A binder at this site on the UmuC domain-containing protein from Lactococcus faced two chemical demands. It had to satisfy the backbone hydrogen-bonding groups of the target's strands, and it had to cover helical surfaces where nonpolar side chains lay among charged ones. All structures and binding outcomes described here were computed, not measured.

Target sequence: MGLYIQSNLQILEILATFTSRAEIHPYSIDESFLDVTESLDYFFPDEGDYYKKMDLMAQKIQRAIYHQTGLYVTIGMGDNPLLAKLAMDNYAKHSANMRALIRYEDVEEKVWSIQEMTDFWGD

Starting sequence of the 91-residue binder: SKKHLFASAGDDDDFDPLMLKAAKIMLMIHRARRRGDEEAIERLLEILERLEKEAERSIEFAGERRVILMFIDELMREVRSILREFRRRRQ

Here is the predicted structure of the unmutated complex.
């Protein structure tokens, strides 16, 4: 409990260097949502593709947290908090770089096939 | 549109029941928009309003409650935007 909580606070401090504290939303002891919408242009002004900016941001976050804590975090990316969480839970955890993206247009392909969602809907 | 990251240092795979309900609603919005089903979109707004009240009453931890309410609010905004789009095309 104590180490787990302390690590999350350290992670939150690191996340605050990439967006404002108002845009960081702790979800649980070791999970947080970040709204990076307004910071992507600042950090990656020369990249025209916002989804590429998101992945570059996620890479910077992973390196910063690893360098300072030794933890390699899993990051899901999406057009809303649910898509980001689904990307993290269902795709990023199984990828070599521990990152994944679900865009709103990917829902039919990437979300519908998730086993829990398929069982929930019933075919 | 907003861009979100979800960062996790743990390996807990559990879905919150309200998050699962929100996922179902999001998929229903996607499908209803694609088929132009304005009545379904209106029903989904009503369902989101009820889910909002359930989240306010039932989620004990403030961080989790805030995030779930933020997501429900974003879905309601999208639903209202879709309804305005349907209404504009009928004029």
């Amino acid at each position: 409990m104590g180490l787990y909580i302390q690590s999350n606070l350290q992670i939150l401090e690191i996340l605050a260097t990439f967006t404002s504290r108002a845009e960081i939303h702790p979800y649980s002891i070791d999970e947080s949502f970040l709204d990076v919408t307004e910071s992507l242009d600042y950090f990656f002004p020369d990249e025209g593709d916002y989804y590429k900016k998101m992945d570059l941001m996620a890479q910077k976050i992973q390196r910063a947290i690893y360098h300072q804590t030794g933890l390699y975090v899993t990051i899901g990316m999406g057009d809303n908090p649910l898509l980001a969480k689904l990307a993290m839970d269902n795709y990023a955890k199984h990828s070599a770089n521990m990152r994944a993206l679900i865009r709103y247009e990917d829902v039919e392909e990437k979300v519908w096939s998730i086993q829990e969602m398929t069982d929930f809907w019933g075919d | 549109s907003k861009k979100h990251l979800f960062a996790s240092a743990g390996d807990d795979d559990d879905f919150d029941p309200l998050m699962l309900k929100a996922a179902k609603i999001m998929l229903m919005i996607h499908r209803a928009r694609r088929r132009g089903d304005e009545e379904a979109i209106e029903r989904l707004l009503e369902i989101l309003e009820r889910l909002e009240k359930e989240a306010e009453r039932s989620i004990e931890f403030a961080g989790e409650r805030r995030v779930i309410l933020m997501f429900i609010d974003e879905l309601m905004r999208e639903v209202r935007s879709i309804l305005r789009e349907f209404r504009r095309r009928r004029q």

The starting design paired a short strand with the target's strands and laid its first and third helices against the surrounding surface. Each mutant was made from the running best and compared with it. Edits always refer to binder residues.

L5E/F71P was evaluated and predicted to bind more weakly than the running best, the starting design. Binder L5 had packed from the strand against target V36, I75 and M77, and F71 from the third helix against target P81 and L82. No reliable pose emerged. Either a charge among nonpolar residues or a proline within a helix could have been responsible.

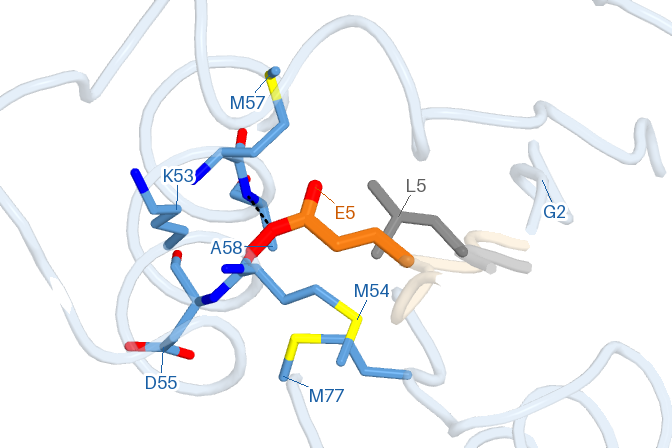
L5E near target M54, A58 and M77, with the old side chain gray, the new one orange and target residues blue. Dashes in these pictures mark polar contacts in a single prediction; some don't hold up in repeat predictions, and the text doesn't count them.

The L5E/F6L/R34E form was expected to grip the target less tightly. Binder F6 had nestled among target Y27, F33, A84, K85 and M88, while R34, in the first helix, had formed a salt bridge with target E108. Again the pose was uncertain. The recurring L5E was a suspect, but so were the lost aromatic ring and the reversed charge.

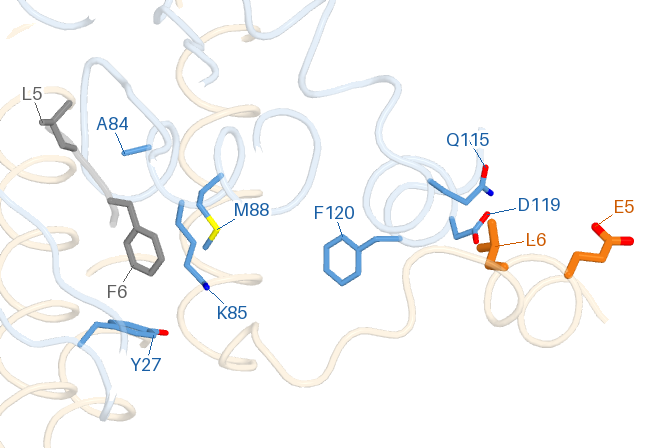
F6L and L5E overlaid on the earlier design's pose, with target Y27, A84, K85 and M88.

In the presence of F71M, predicted binding appeared enhanced, and the edit was carried forward. Methionine covered target P81 and L82 as phenylalanine had. Elsewhere, binder M26 reached target V111, and binder R31 formed a salt bridge with target E108. The slimmer, flexible side chain may have let the helices settle more closely.

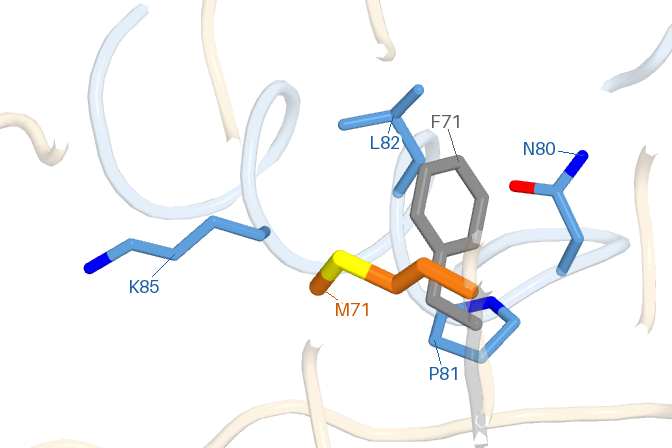
F71M beside target N80, P81, L82 and K85.

Per the model, K24D/E64I probably lowered affinity. Binder K24, in the first helix, had rested on target M117 and F120, and E64, in the third, on target Y27. Aspartate lacks lysine's long nonpolar stem, and branched isoleucine is less suited to a helix than glutamate, but without a dependable pose neither explanation could be checked.

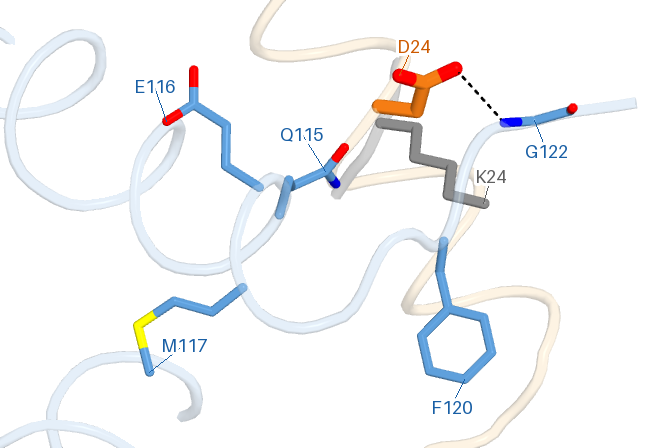
K24D near target E116, M117 and F120.

A7D/D12E/M26F was predicted to bind more weakly than the running best, and its pose shifted. Binder position 7 lost its backbone hydrogen bond to target S32, while E12 brought a loop carboxylate close to target D30 and E31. F26 kept target L82 and L83 but exchanged V111 for Y104 and V107. Disrupted strand pairing and charge repulsion plausibly contributed, though no edit was isolated.

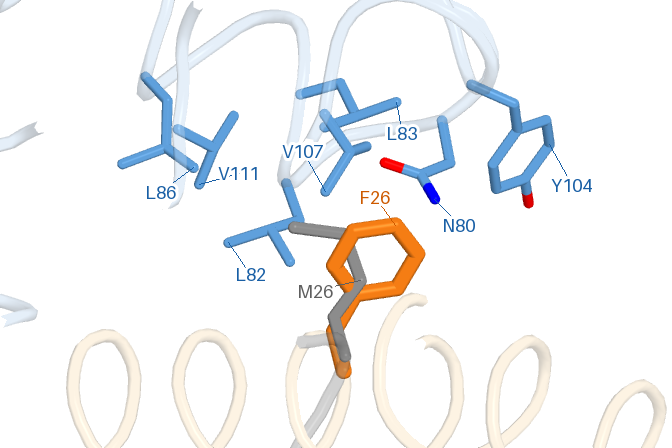
M26F among target L82, L83, Y104, V107 and V111.

The E64Q form was computed to grip about as tightly and was not kept. Glutamine lay against target Y27 as glutamate had, suggesting that this contact needed no negative charge. The salt bridge from binder R31 to target E108 disappeared without evident cost.

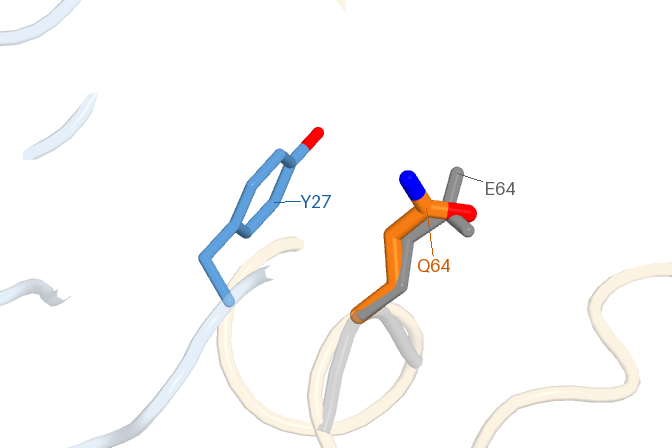
E64Q beside target Y27.

With D13A/A22R/R31H, predicted binding appeared greatly diminished, and no trustworthy pose was found. Binder D13, in a loop, had made no steady contact, and A22, in the first helix, had only grazed target L82. R31 had engaged target E108 and W112. Arginine may have crowded position 22, or histidine may have fallen short at 31, but the causes could not be separated.

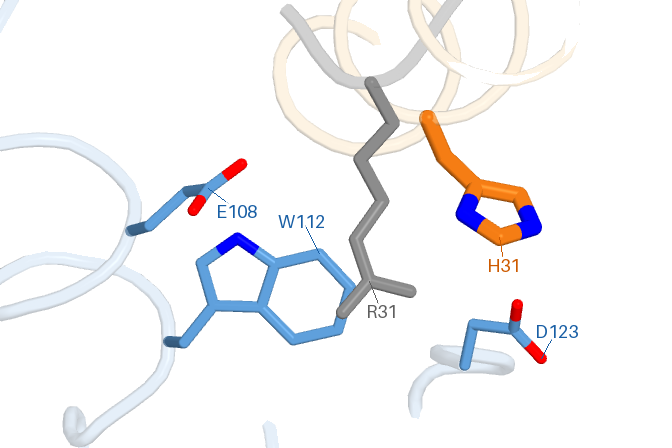
R31H near target E108 and W112.

Per the model, F15R/E74S probably boosted affinity, and both edits were retained. In the binder's loop, position 15 traded packing on target L86 for a hydrogen bond to target N90, which suited arginine's long reach and polar tip. S74, in the third helix, only brushed target N80 and P81. Binder E64 gained a backbone hydrogen bond to target Y27, although the first helix lost some packing. Neither edit could be credited alone.

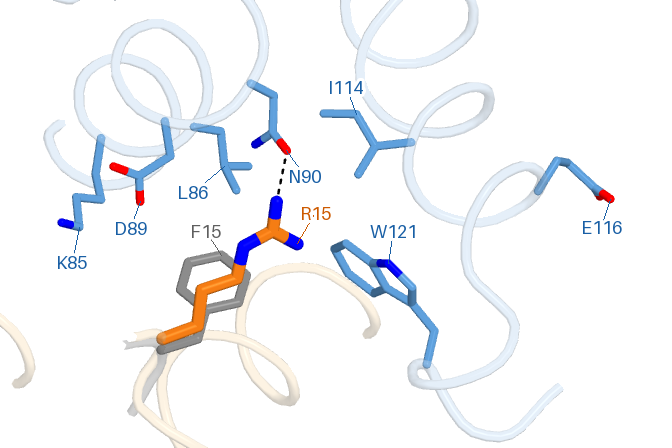
F15R near target L86, D89 and N90.

Evaluation of L20M predicted binding about as strong as that of the running best, which stayed in place. Leucine in the binder's first helix had packed on target W121, whereas methionine merely skimmed target I114 and T118. The leucine contact therefore seemed dispensable.

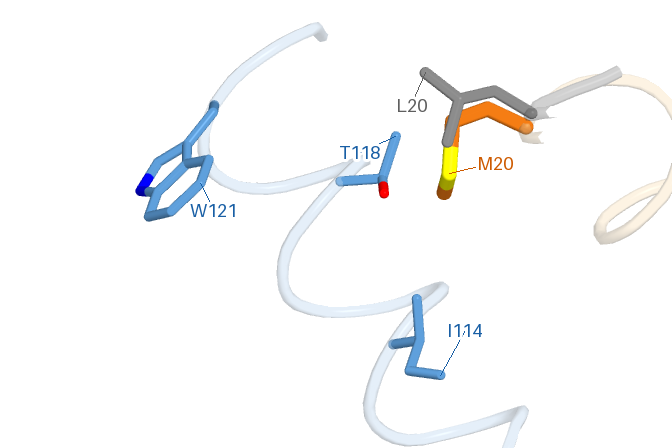
L20M near target I114, T118 and W121.

The K3G form was predicted to grip more tightly and became the running best. Just before the binder's strand, lysine had packed on target L40, Y51 and M54 and formed a salt bridge with target D79. Glycine gave these up, but kept the backbone hydrogen bonds to target V36 and T37 and added one to Y50. Binder H4 gained a hydrogen bond to the backbone of target D79, and binder L5 exchanged target M54 for A58. Glycine's small size and conformational freedom may have seated the strand better.

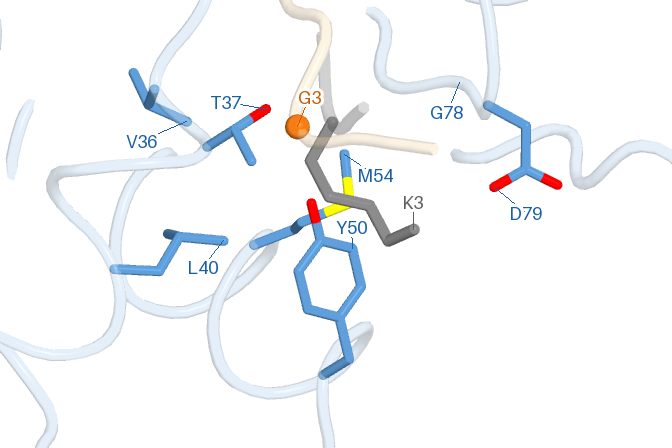
K3G among target V36, T37, Y50 and D79.

In the presence of M70W, modelled binding appeared sharply diminished. Methionine in the binder's third helix had packed on target H25 and F33, and tryptophan added P81. However, binder H4 lost its contacts with target F33 and D79. The bulky, rigid indole may have disturbed the neighboring strand, outweighing its extra packing.

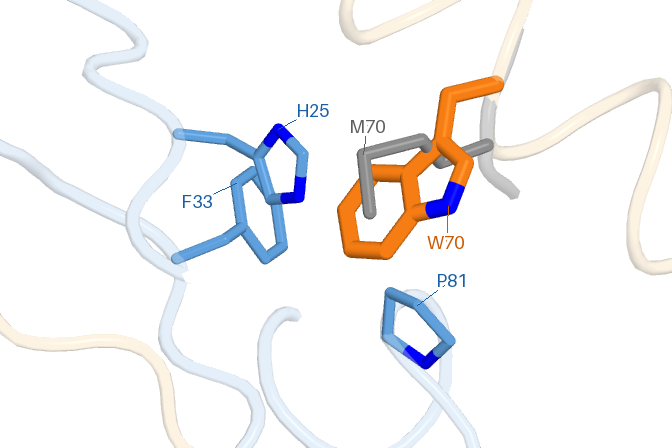
M70W against target H25, F33 and P81.

Per the model, G63L probably lowered affinity by a wide margin. Both residues, in the binder's third helix, made only marginal contact with target P26 and Y27, so local contacts did not explain the loss. Farther away, two gains that had accompanied K3G vanished: the hydrogen bond from binder H4 to target D79, and binder L5's packing on target A58.

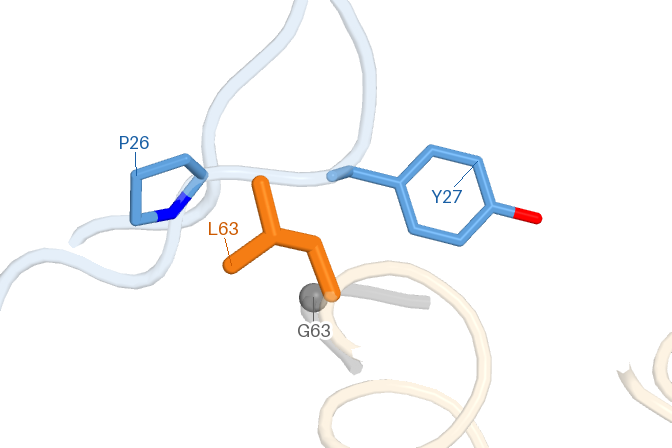
G63L beside target P26 and Y27.

D12T/R31K/E64K was predicted to bind more strongly than the running best and replaced it. Binder D12 had hardly engaged the target, whereas T12 hydrogen-bonded to target D30 and, through the backbone, to K93. K31 preserved the packing on target W112, and K64 stayed on target Y27 but lost the backbone hydrogen bond. A neutral hydroxyl plausibly suited this acidic spot better than a carboxylate, although its contribution was not isolated.

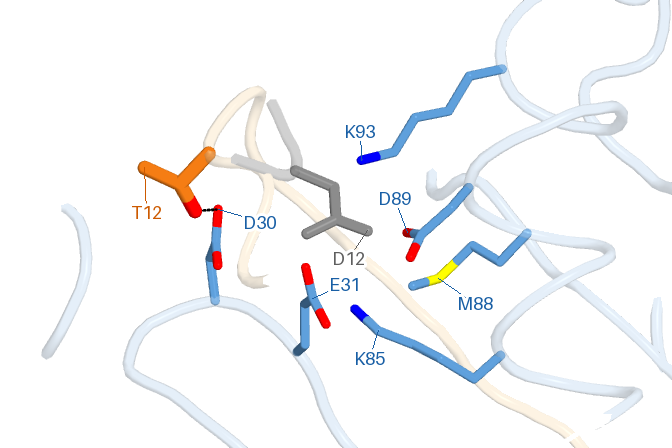
D12T near target D30, E31 and K93.

The F6L/D11F/D16I form was expected to grip far less tightly. Binder L6 kept most of phenylalanine's partners but lost target Y27. In the following loop, F11 gained packing on target Y4, D30 and L71, and I16 on target Y27. Meanwhile binder H4 lost target F33 and D79. The added nonpolar contacts may have failed to compensate for a less well seated strand, but the blame could not be assigned to one edit.

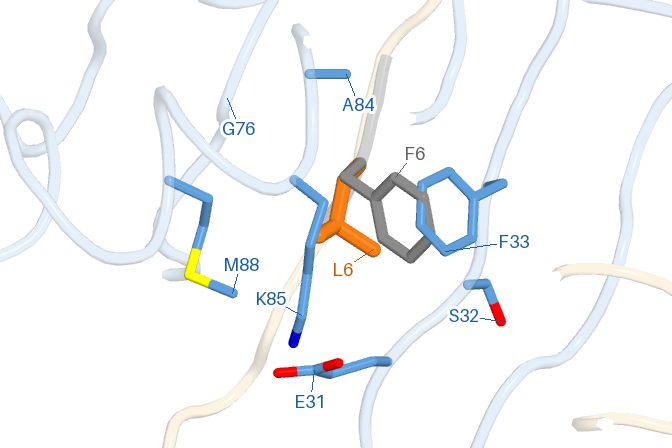
F6L among target S32, F33, A84, K85 and M88.

With K2H/H4N/L20M, predicted binding appeared essentially unaffected, and the edits were set aside. Near the binder's terminus, H2 replaced lysine's contacts with target T37, Y50 and Y51 with a backbone hydrogen bond to Y50. N4 preserved histidine's hydrogen bonds to the backbone of target G78 and D79, suggesting that either polar side chain could serve. M20 again made only glancing contact.

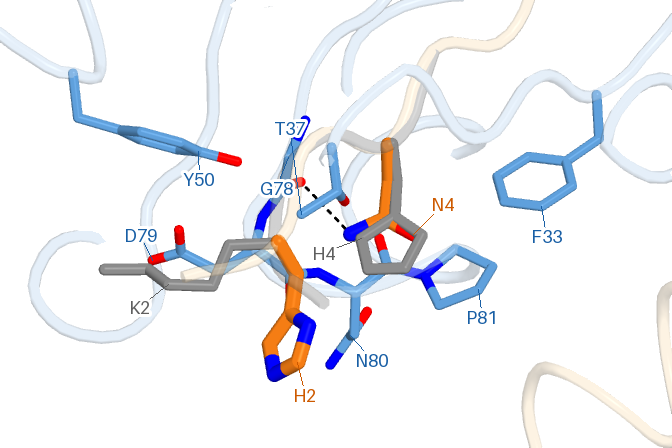
H4N and K2H with target T37, Y50, G78, D79 and N80.

Per the model, H30F probably left affinity about the same, and it was not adopted. Both rings packed from the binder's first helix onto target V107, so greater hydrophobicity brought no evident benefit.

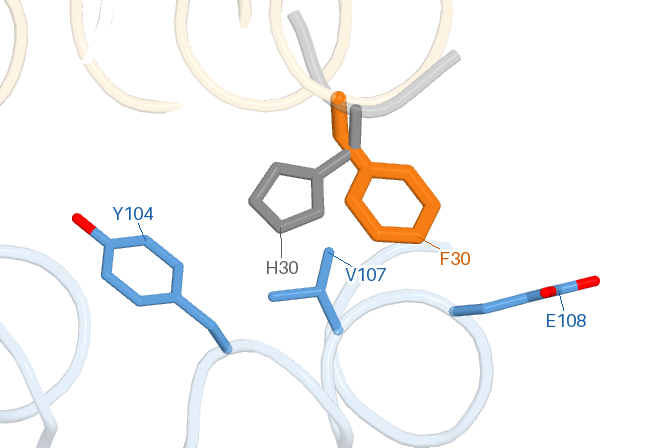
H30F near target Y104, V107 and E108.

The best design overall carried K3G/D12T/F15R/R31K/E64K/F71M/E74S. It was predicted to bind far better than the starting design, with a confidently modelled interface.

Final sequence: SKGHLFASAGDTDDRDPLMLKAAKIMLMIHKARRRGDEEAIERLLEILERLEKEAERSIEFAGKRRVILMMIDSLMREVRSILREFRRRRQ

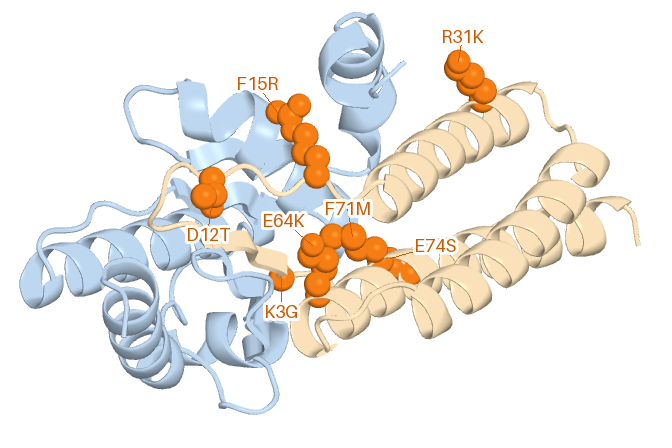
The final complex, with the target pale blue, the binder pale orange and side chains that differ from the start shown as orange spheres.

The predictions favored a binder whose residues 3 to 9 formed a continuous run of backbone hydrogen bonds with the target. Along that run, they favored glycine at 3, histidine or asparagine at 4, leucine at 5 against target V36, I75 and M77, and phenylalanine at 6 against target F33, A84 and M88. In the following loop, the preferred combination included neutral threonine at 12 beside target D30 and arginine at 15, although the latter's bond to target N90 did not persist.

On the helices, the favored design covered target L82 with binder M19, A23, M26 and M71, and target V111 with M26 and L27. It placed a long basic side chain at 31 on target W112 and another at 34 beside target E108, while V67 and M70 covered target H25 and F33. Binder positions 20, 30 and 64 tolerated some variation. The clearest things to avoid were tryptophan at 70 and leucine at 63. Acidic residues at 5 and 7, leucine at 6 and proline at 71 were also disfavored, though tested only alongside other edits. Extra side-chain contact was not favored when it came with a loss of the strand's contacts around binder position 4.